The binder covered a patch on a NUMOD4 domain-containing protein where hydrophobic side chains and exposed loop backbone lay beside a pair of arginines.

Target sequence: MKHEELNKYITTPVLEGEVWVPIKCWEGIYEISNKGRVKRLSFTRINSNQTSSWEQHYPEAIYRLNLDSSGYPQVCLKFDGRSRRVARCHRLVAEHFLIPPSQDLIQECKNAGLDYVPVEHEDDDTTNPDLRNLRWCSPSFNNKKASSKMDYSFINGSNQVNSKLVEKDVDEILDLLSAGLAQQRIADMFGVKQITISNIKTGRSWAHYTGIKKTPRTRKRKPKSIMEREEINND

Starting minibinder, 83 residues: MSEAAKRLVNRIVDYAKGEIDPDEVQEEIRNIVRNGDDEAVEEAIELVKSLTDVSEEKKEFFIRILFGFTGYVKDDGFRFRLQ

Folding the sequences together gives this model.
């Protein structure tokens, strides 16, 4: 069930087939469901000022799901005592309802420079955090699956609004460049500007990953805003 | 007892011993759910509860996973644990 549909039912405590479990490190405060919904449990707080104190009751609430910049439903876990966590719902589901990944898979991810194990969406829809749609995957499996699904007919029929480039995208871009696709078509496929593709090809970006030597530039580019630079610099 | 339930529990036992890939157990669970075999799921849960060579913590973990995939809400005295 996609995030937009789940949001229509935020007043429904339990959907058909929905199972709730405590979120690790947030026991008694938050729960995650096998459908990818997040619930803050009811609680009572003693509020006070210099002259009085009173008991205030906060009923349980199911959180509305909003997409992050990469198109994943996410929530902010926050409670008194200062521990804020922004969490992607599909990762919470995988962590609580899937068998943990093998040590071999964890090590493969570490060898590839990741401190986490990727979670694959079976339907390729990042807005669907349902447990049955999720499995652990390796960086190498993700790359292979993405390449086989990104034939030119499939790519032409699919767009993502909030895509960021990752290593697997750069590998696919280089493969498409080697296959002779026009840079503008590749840019359209990945939801980026042509200059982004040109920078990868010429080694002006991603050179630490690709090993491509930078080529001399023949004209200047306009500077981007500080906000755009800060968004790009998230590791 | 169904063959699907026996196979799943055998894979759970093998996993608890470190003898098989987690993906084999996970795929077995997905297959039972895809087949809509509610009786096999119920039988597997009862067999897991009866295991003597698996810790109570691991039993609770597998029962949670089976409930998550099947959508059963069960009041059986087990508490869900985070791993």
């Amino acid at each position: 069930m996609k995030h937009e549909e789940l949001n229509k039912y935020i007043t429904t405590p339990v959907l058909e087939g929905e199972v709730w479990v405590p979120i690790k490190c947030w026991e008694g405060i938050y729960e995650i469901s096998n459908k990818g919904r997040v619930k803050r449990l009811s609680f009572t707080r003693i509020n006070s000022n210099q002259t009085s104190s009173w008991e205030q009751h906060y009923p349980e609430a199911i959180y509305r799901l909003n997409l992050d910049s990469s198109g994943y439903p996410q929530v902010c876990l926050k409670f008194d005592g200062r521990s804020r966590r922004v969490a992607r719902c599909h990762r919470l589901v995988a962590e609580h309802f899937l068998i943990p990944p093998s040590q071999d898979l964890i090590q493969e991810c570490k060898n590839a420079g990741l401190d986490y194990v990727p979670v694959e969406h079976e339907d390729d829809d990042t807005t669907n955090p349902d447990l049955r749609n999720l499995r652990w995957c390796s960086p190498s499996f993700n790359n292979k699956k993405a390449s086989s699904k990104m034939d030119y007919s499939f790519i032409n029929g699919s767009n993502q609004v909030n895509s960021k480039l990752v290593e697997k995208d750069v590998d696919e871009i280089l493969d498409l460049l080697s296959a002779g696709l026009a840079q503008q078509r590749i840019a359209d496929m990945f939801g980026v500007k042509q200059i982004t593709i040109s920078n990868i090809k010429t080694g002006r970006s991603w050179a630490h990953y690709t090993g491509i030597k930078k080529t001399p530039r023949t004209r200047k580019r306009k500077p981007k805003s500080i906000m755009e630079r800060e968004e790009i610099n998230n590791d | 007892m169904s063959e699907a339930a026996k196979r799943l529990v055998n894979r759970i036992v093998d996993y608890a011993k470190g003898e098989i890939d987690p993906d084999e157990v996970q795929e077995e669970i997905r297959n039972i759910v895809r087949n809509g075999d509610d009786e096999a799921v119920e039988e597997a849960i009862e067999l897991v509860k009866s295991l003597t060579d698996v810790s109570e913590e691991k039993k609770e973990f597998f029962i949670r996973i089976l409930f998550g995939f099947t959508g059963y809400v069960k009041d059986d005295g087990f508490r869900f644990r985070l791993q």

The binder's second helix ran past the target's I99, S102 and R135, while its fourth faced target V19, V21, H96 to P100, L131 and R132. Every structure and verdict on binding here came from prediction, and none from measurement. Each candidate carried several swaps in the binder and was compared with the baseline, the best design up to that point.

## Candidate 1

V33I+F61Y+R64P+Y72F altered binder residues that rested on target R132 (V33), P100 (F61) and V21 (R64), plus a loop tyrosine without steady contact. R64 also hydrogen-bonded to the backbone of target H96. The modelled interface deteriorated sharply, and no reliable pose emerged. Proline cannot make that bond and disrupts helices, making R64P a plausible but unisolated cause.

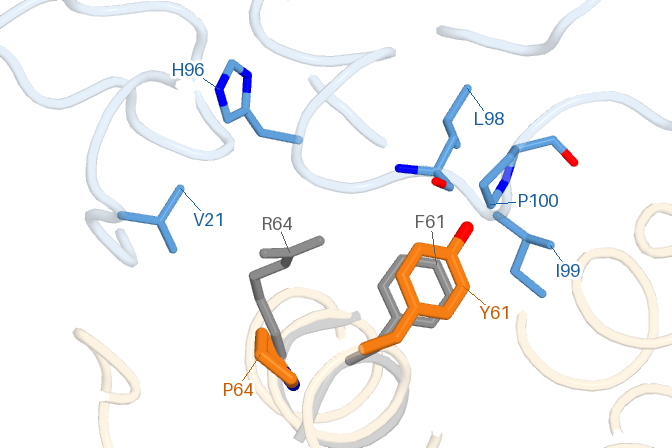
F61Y and R64P, overlaid on the baseline pose near target V21, H96 and P100, with old side chains gray, new ones orange and target residues blue. The close-ups each come from a single predicted structure, whose polar contacts are dashed; a bond that most other predictions lack is treated as absent in the text.

## Candidate 2

In Y15W+P22T+Q26N, the binder's original Y15 and Q26 lay against target I99, Q26 also bonding to its backbone, and binder P22 touched target S102. The set was computed to be strongly unfavorable. All the replacements reached I99, and asparagine kept the backbone bond, but the pose shifted. The contacts offered no clear explanation.

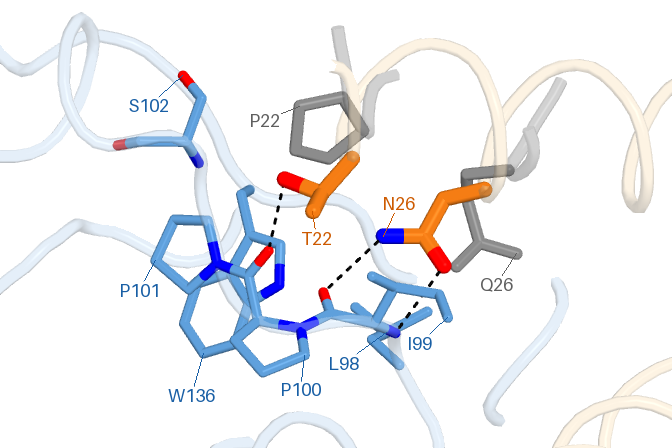
P22T and Q26N beside target L98 to S102.

## Candidate 3

E27Q+F61R+F69Y replaced the binder's salt-bridge partner for target R135, its cover for P100, and a ring lying against target L98, L131 and R132. The modelled interface deteriorated greatly. In a shifted pose, the new arginine bonded to the backbone of target E95 and L98, but the glutamine lost R135 and the tyrosine lost L98. Giving up charge pairing and hydrophobic contact may have outweighed the new bonds.

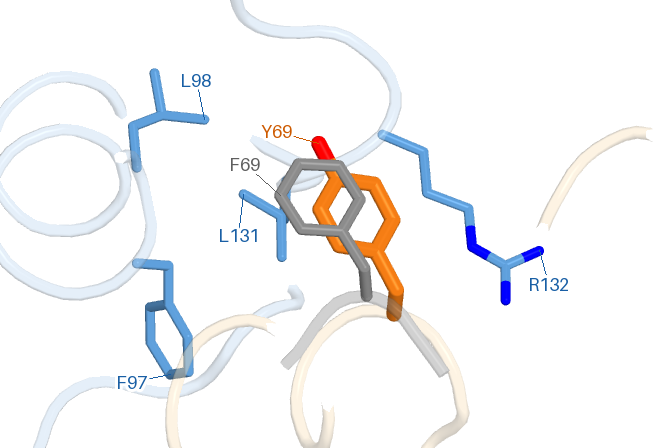
F69Y among target F97, L98, L131 and R132.

## Candidate 4

Next came Q26M+R30I+L82M. Binder Q26 and R30 had hydrogen-bonded to the backbone of target I99 and L134, respectively, while binder L82 touched the target's P22 and E27. This was computed to be highly unfavorable, with no trustworthy pose. Neither methionine nor isoleucine offers a side-chain hydrogen-bond donor, which may have left the second helix poorly anchored.

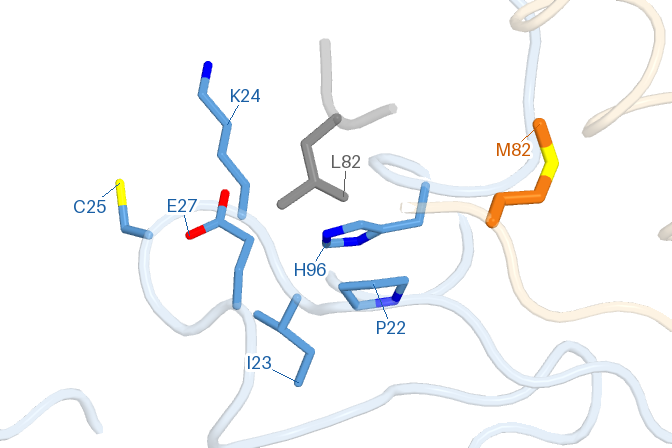
L82M, overlaid on the baseline pose near the target's P22 to C25 and E27.

## Candidate 5

Y15W+F61D+I65Y+F69A changed binder residues contacting target I99 (Y15 and I65), P100 (F61) and the L98, L131 and R132 cluster (F69). The modelled interface deteriorated steeply. The tyrosine spread across target F97 to P100 and the tryptophan reached P100, but the aspartate made no steady contact and the alanine only grazed L131 and R132. Added bulk apparently could not replace the lost phenyl rings.

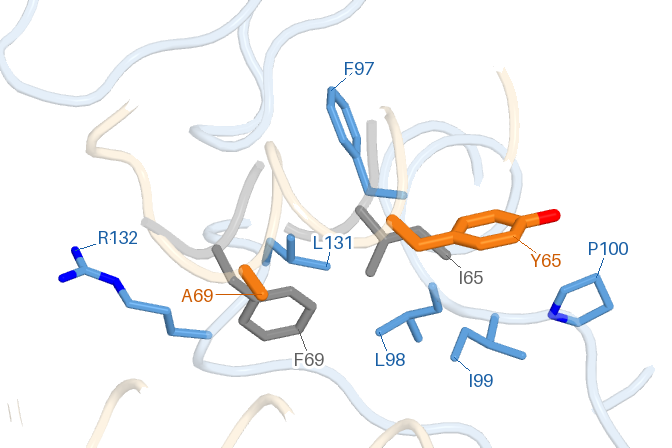
I65Y and F69A facing target F97 to P100, L131 and R132.

## Candidate 6

Y15W+R30Y+F67I+L82D involved binder contacts with target I99 (Y15), L134 and R135 (R30), V19 (F67), and P22 and E27 (L82). The combination was computed to be unfavorable. The tyrosine bonded to the backbone of target L134 and R135, and the isoleucine retained V19. However, the tryptophan and aspartate lacked steady contacts, and binder R64 lost its bond to target H96. Those losses probably outweighed a new salt bridge between binder D38 and target R132.

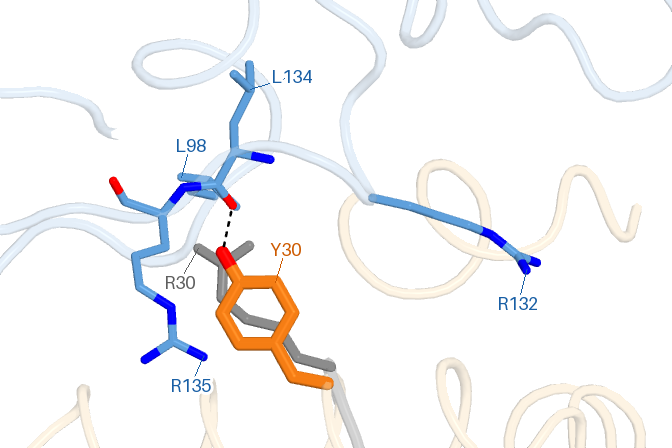
R30Y near target L134 and R135, with the old binder overlaid on the new pose.

## Candidate 7

Before V33A+F62L+G71P, binder V33 rested on target R132, F62 rested on target I99, and G71 skimmed target G17 and V19. A large deterioration of the modelled interface followed. The pose moved, the leucine lost I99, and the alanine exchanged packing on R132 for a backbone bond. Smaller side chains may have loosened the fit, though proline could also have strained the loop.

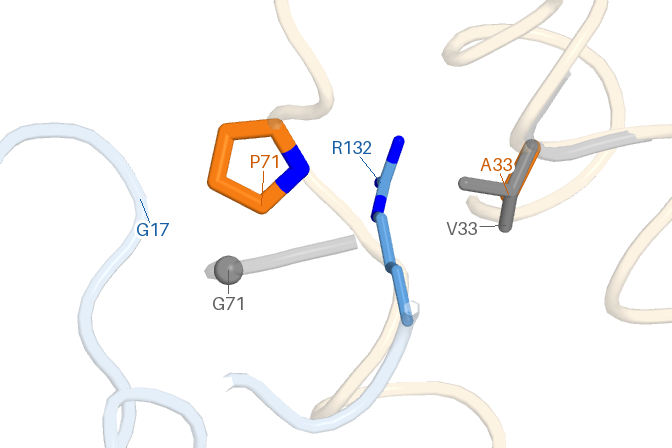
G71P and V33A near target G17 and R132, with the old binder overlaid on the new pose.

## Candidate 8

F61Y+G68Y+Q83H affected the binder's ring on target P100, a glycine whose backbone bonded to target N34, and a terminal residue brushing target K24. It was computed to be unfavorable. Binder Y68 kept the bond and reached target V19, V21 and F97, but the pose shifted: binder R64 lost target V21 and H96, and F62 lost target I99. The ring may have displaced a helix that glycine had let sit close.

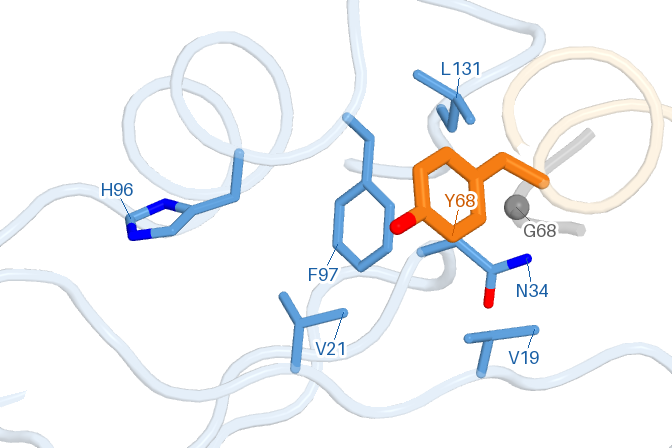
G68Y among target V19, V21, N34 and F97.

## Candidate 9

Q26Y+F61V+Y72F revisited the binder's glutamine at target I99, its ring on target P100 and its loop tyrosine, which had no steady partner. The modelled interface deteriorated markedly. Binder Y26 kept the backbone bond and added target L98, while the valine hardly reached P100. Binder E27 and R30 lost their polar links to target R135 and L134, suggesting that the larger residue disturbed its neighbors.

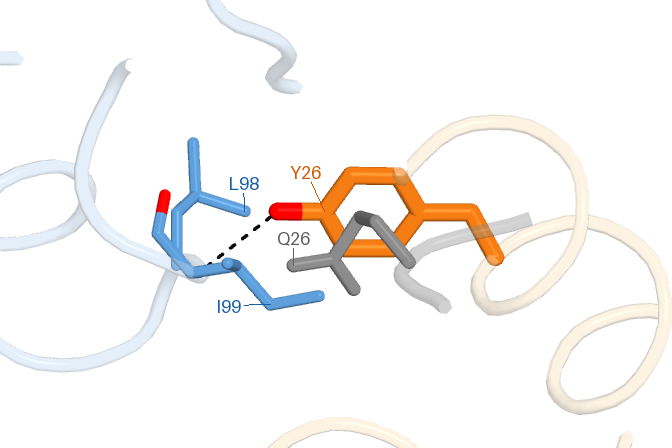
Q26Y against target L98 and I99.

## Candidate 10

I65Y+F69Y+T70W+L82H replaced binder residues touching target I99 (I65), L98, L131 and R132 (F69), and P22 and E27 (L82), along with a threonine grazing target R132. The result was computed to be very unfavorable. The binder adopted a different pose, with its Y69 holding only target L131 and neither the tryptophan nor the histidine in steady contact. So much added bulk probably did not fit the original arrangement.

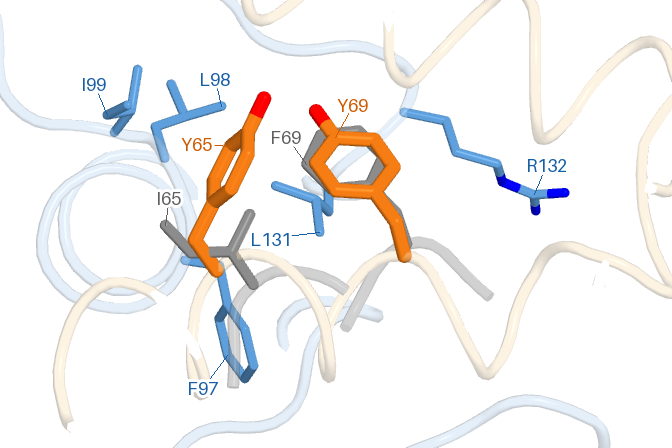
F69Y and I65Y near target F97 to I99, L131 and R132.

## Candidate 11

F69W+D76V+G77S changed the binder's ring against target L98, L131 and R132, plus two fifth-helix residues without steady target contact. The modelled interface improved, and all three swaps entered the baseline. The tryptophan kept L131 and R132 and hydrogen-bonded to the backbone of target F97. As the pose shifted, binder I65 gained target F97 and L98. An indole combines a broad nonpolar face with an NH donor, which plausibly suited this site, although the other swaps may have contributed.

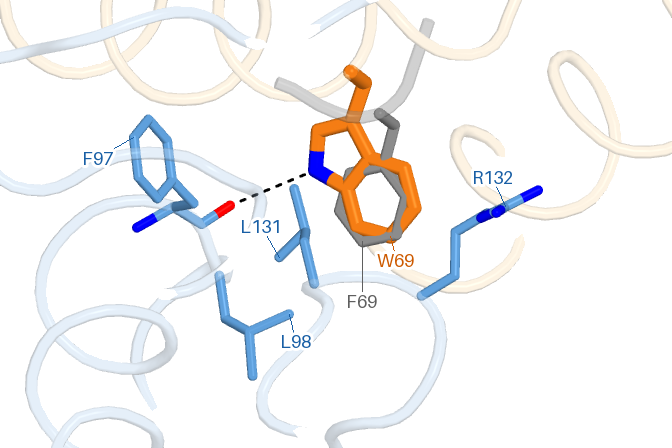
F69W beside target F97, L98, L131 and R132.

## Candidate 12

V25L+R30F+I65M+Y72W was built on the new baseline. There, binder V25 touched target I99, R30 bonded to target L134, and I65 covered target F97 to I99. Binder Y72 lay against target N34, K35 and D130 to R132, bonding to N34 and D130. The swaps were computed to be strongly unfavorable. In a shifted pose, the phenylalanine lost the L134 bond, the methionine retained only I99, and binder W72 had no steady partner. Binder W69 also lost its bond to target F97, so both polar anchoring and packing seemed to suffer.

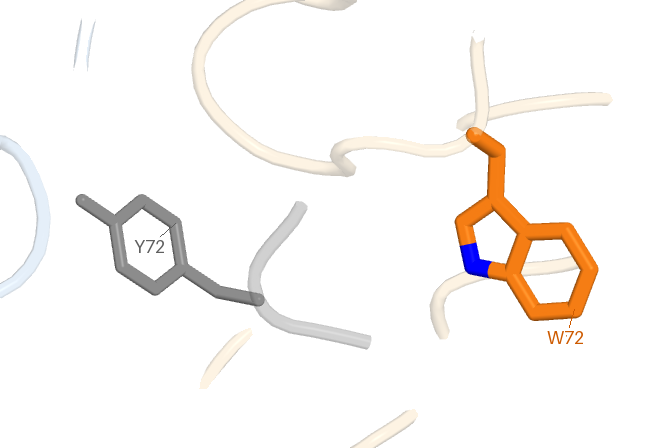
Y72W, with the old binder overlaid on the new pose and no target residue near enough to draw.

## Candidate 13

Q26F+I65F+G68I+W69F replaced the binder residues that bonded to target I99 (Q26), N34 (G68) and F97 (W69), and the isoleucine spanning target F97 to I99. The modelled interface deteriorated severely, leaving no dependable pose. Removing side-chain donors while crowding the fourth helix was a likely reason.

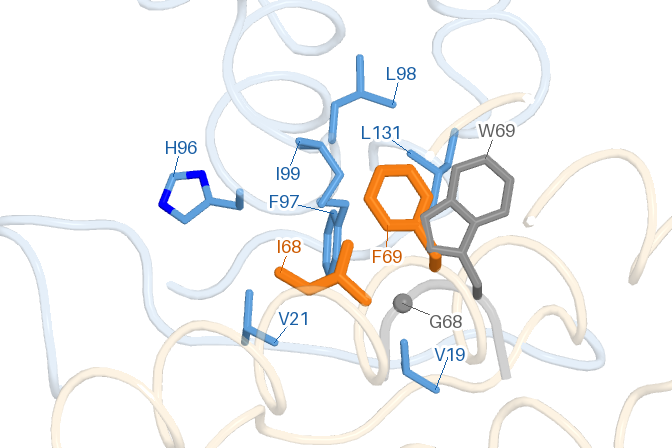
W69F and G68I, overlaid on the baseline pose near target V19, V21, F97 and L131.

## Candidate 14

In Y15F+Q26W+F67L+Q83S, the outgoing binder residues touched target I99 (Y15 and Q26), V19 and V21 (F67), or nothing steadily (Q83). This was computed to be deeply unfavorable. The pose shifted, the tryptophan lay on target F154 instead, and the leucine scarcely met V19. Binder E27 and R30 again lost target R135 and L134, as they had with tyrosine at position 26, suggesting that a ring there unsettled the helix.

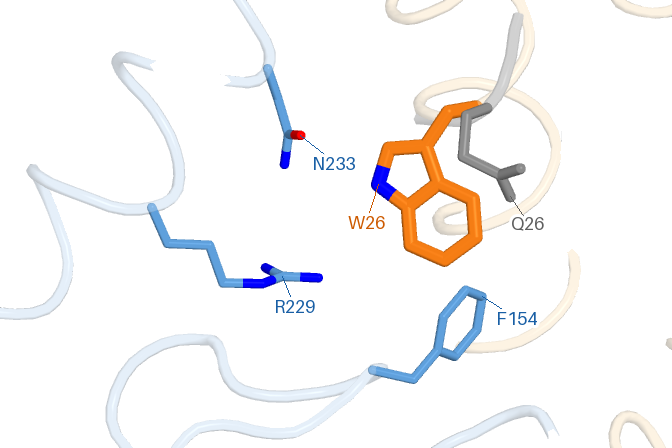
Q26W near target F154, R229 and N233, with the old binder overlaid on the new pose.

## Candidate 15

D23E+F61M+F67M+F78A changed the binder's rings on target P100 (F61) and V19 and V21 (F67), plus two residues without steady contact. The modelled interface improved, and all four swaps were retained. The glutamate hydrogen-bonded to the side chain and backbone of target S102, the methionines kept P100 and V19, and binder R34 gained a salt bridge with target E122. Some contacts faded, including binder Y72's with target N34. Glutamate's extra reach and methionine's flexibility may have helped, but no swap was tested alone.

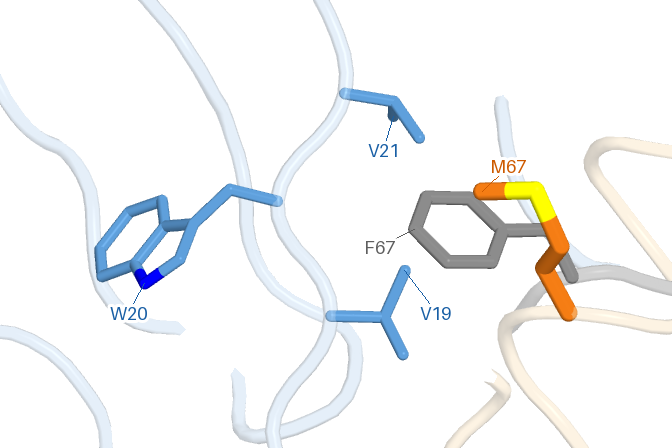
F67M beside target V19, W20 and V21.

## What the predictions favored

Candidate 15 was the best design overall, with a confidently modelled interface computed to be far more favorable than the starting one. It carried D23E+F61M+F67M+F69W+D76V+G77S+F78A.

Final sequence: MSEAAKRLVNRIVDYAKGEIDPEEVQEEIRNIVRNGDDEAVEEAIELVKSLTDVSEEKKEMFIRILMGWTGYVKDVSARFRLQ

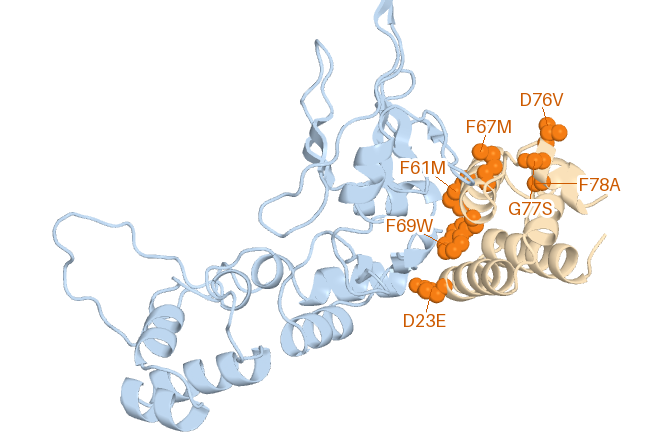
The final complex, with the target pale blue, the binder pale orange and side chains that differ from the start as orange spheres.

Because swaps came in groups, preferences at single positions remained inferences. The predictions favored a nonpolar core around target I99, supplied by binder Y15, V25, F62 and I65. Tryptophan at binder position 69 filled the site by target L98, L131 and R132 while bonding to F97. Methionines at binder positions 61 and 67 covered target P100 and V19, and glycine at 68 left room beside target N34.

Around that core, the predictions favored polar side chains able to reach the target's backbone: binder E23 at target S102, Q26 at I99, R30 at L134 and R64 at H96. Charges paired as well, binder E27 with target R135, and binder R30 and R34 with target E122.

The changes to avoid, judging by their recurrence in unfavorable predictions, were replacing binder Q26 or R30, adding bulk at binder positions 65 or 68, and placing tyrosine at 69. Extra contacts from a larger side chain often came with losses elsewhere, so the predictions favored additions that left the existing anchors in place.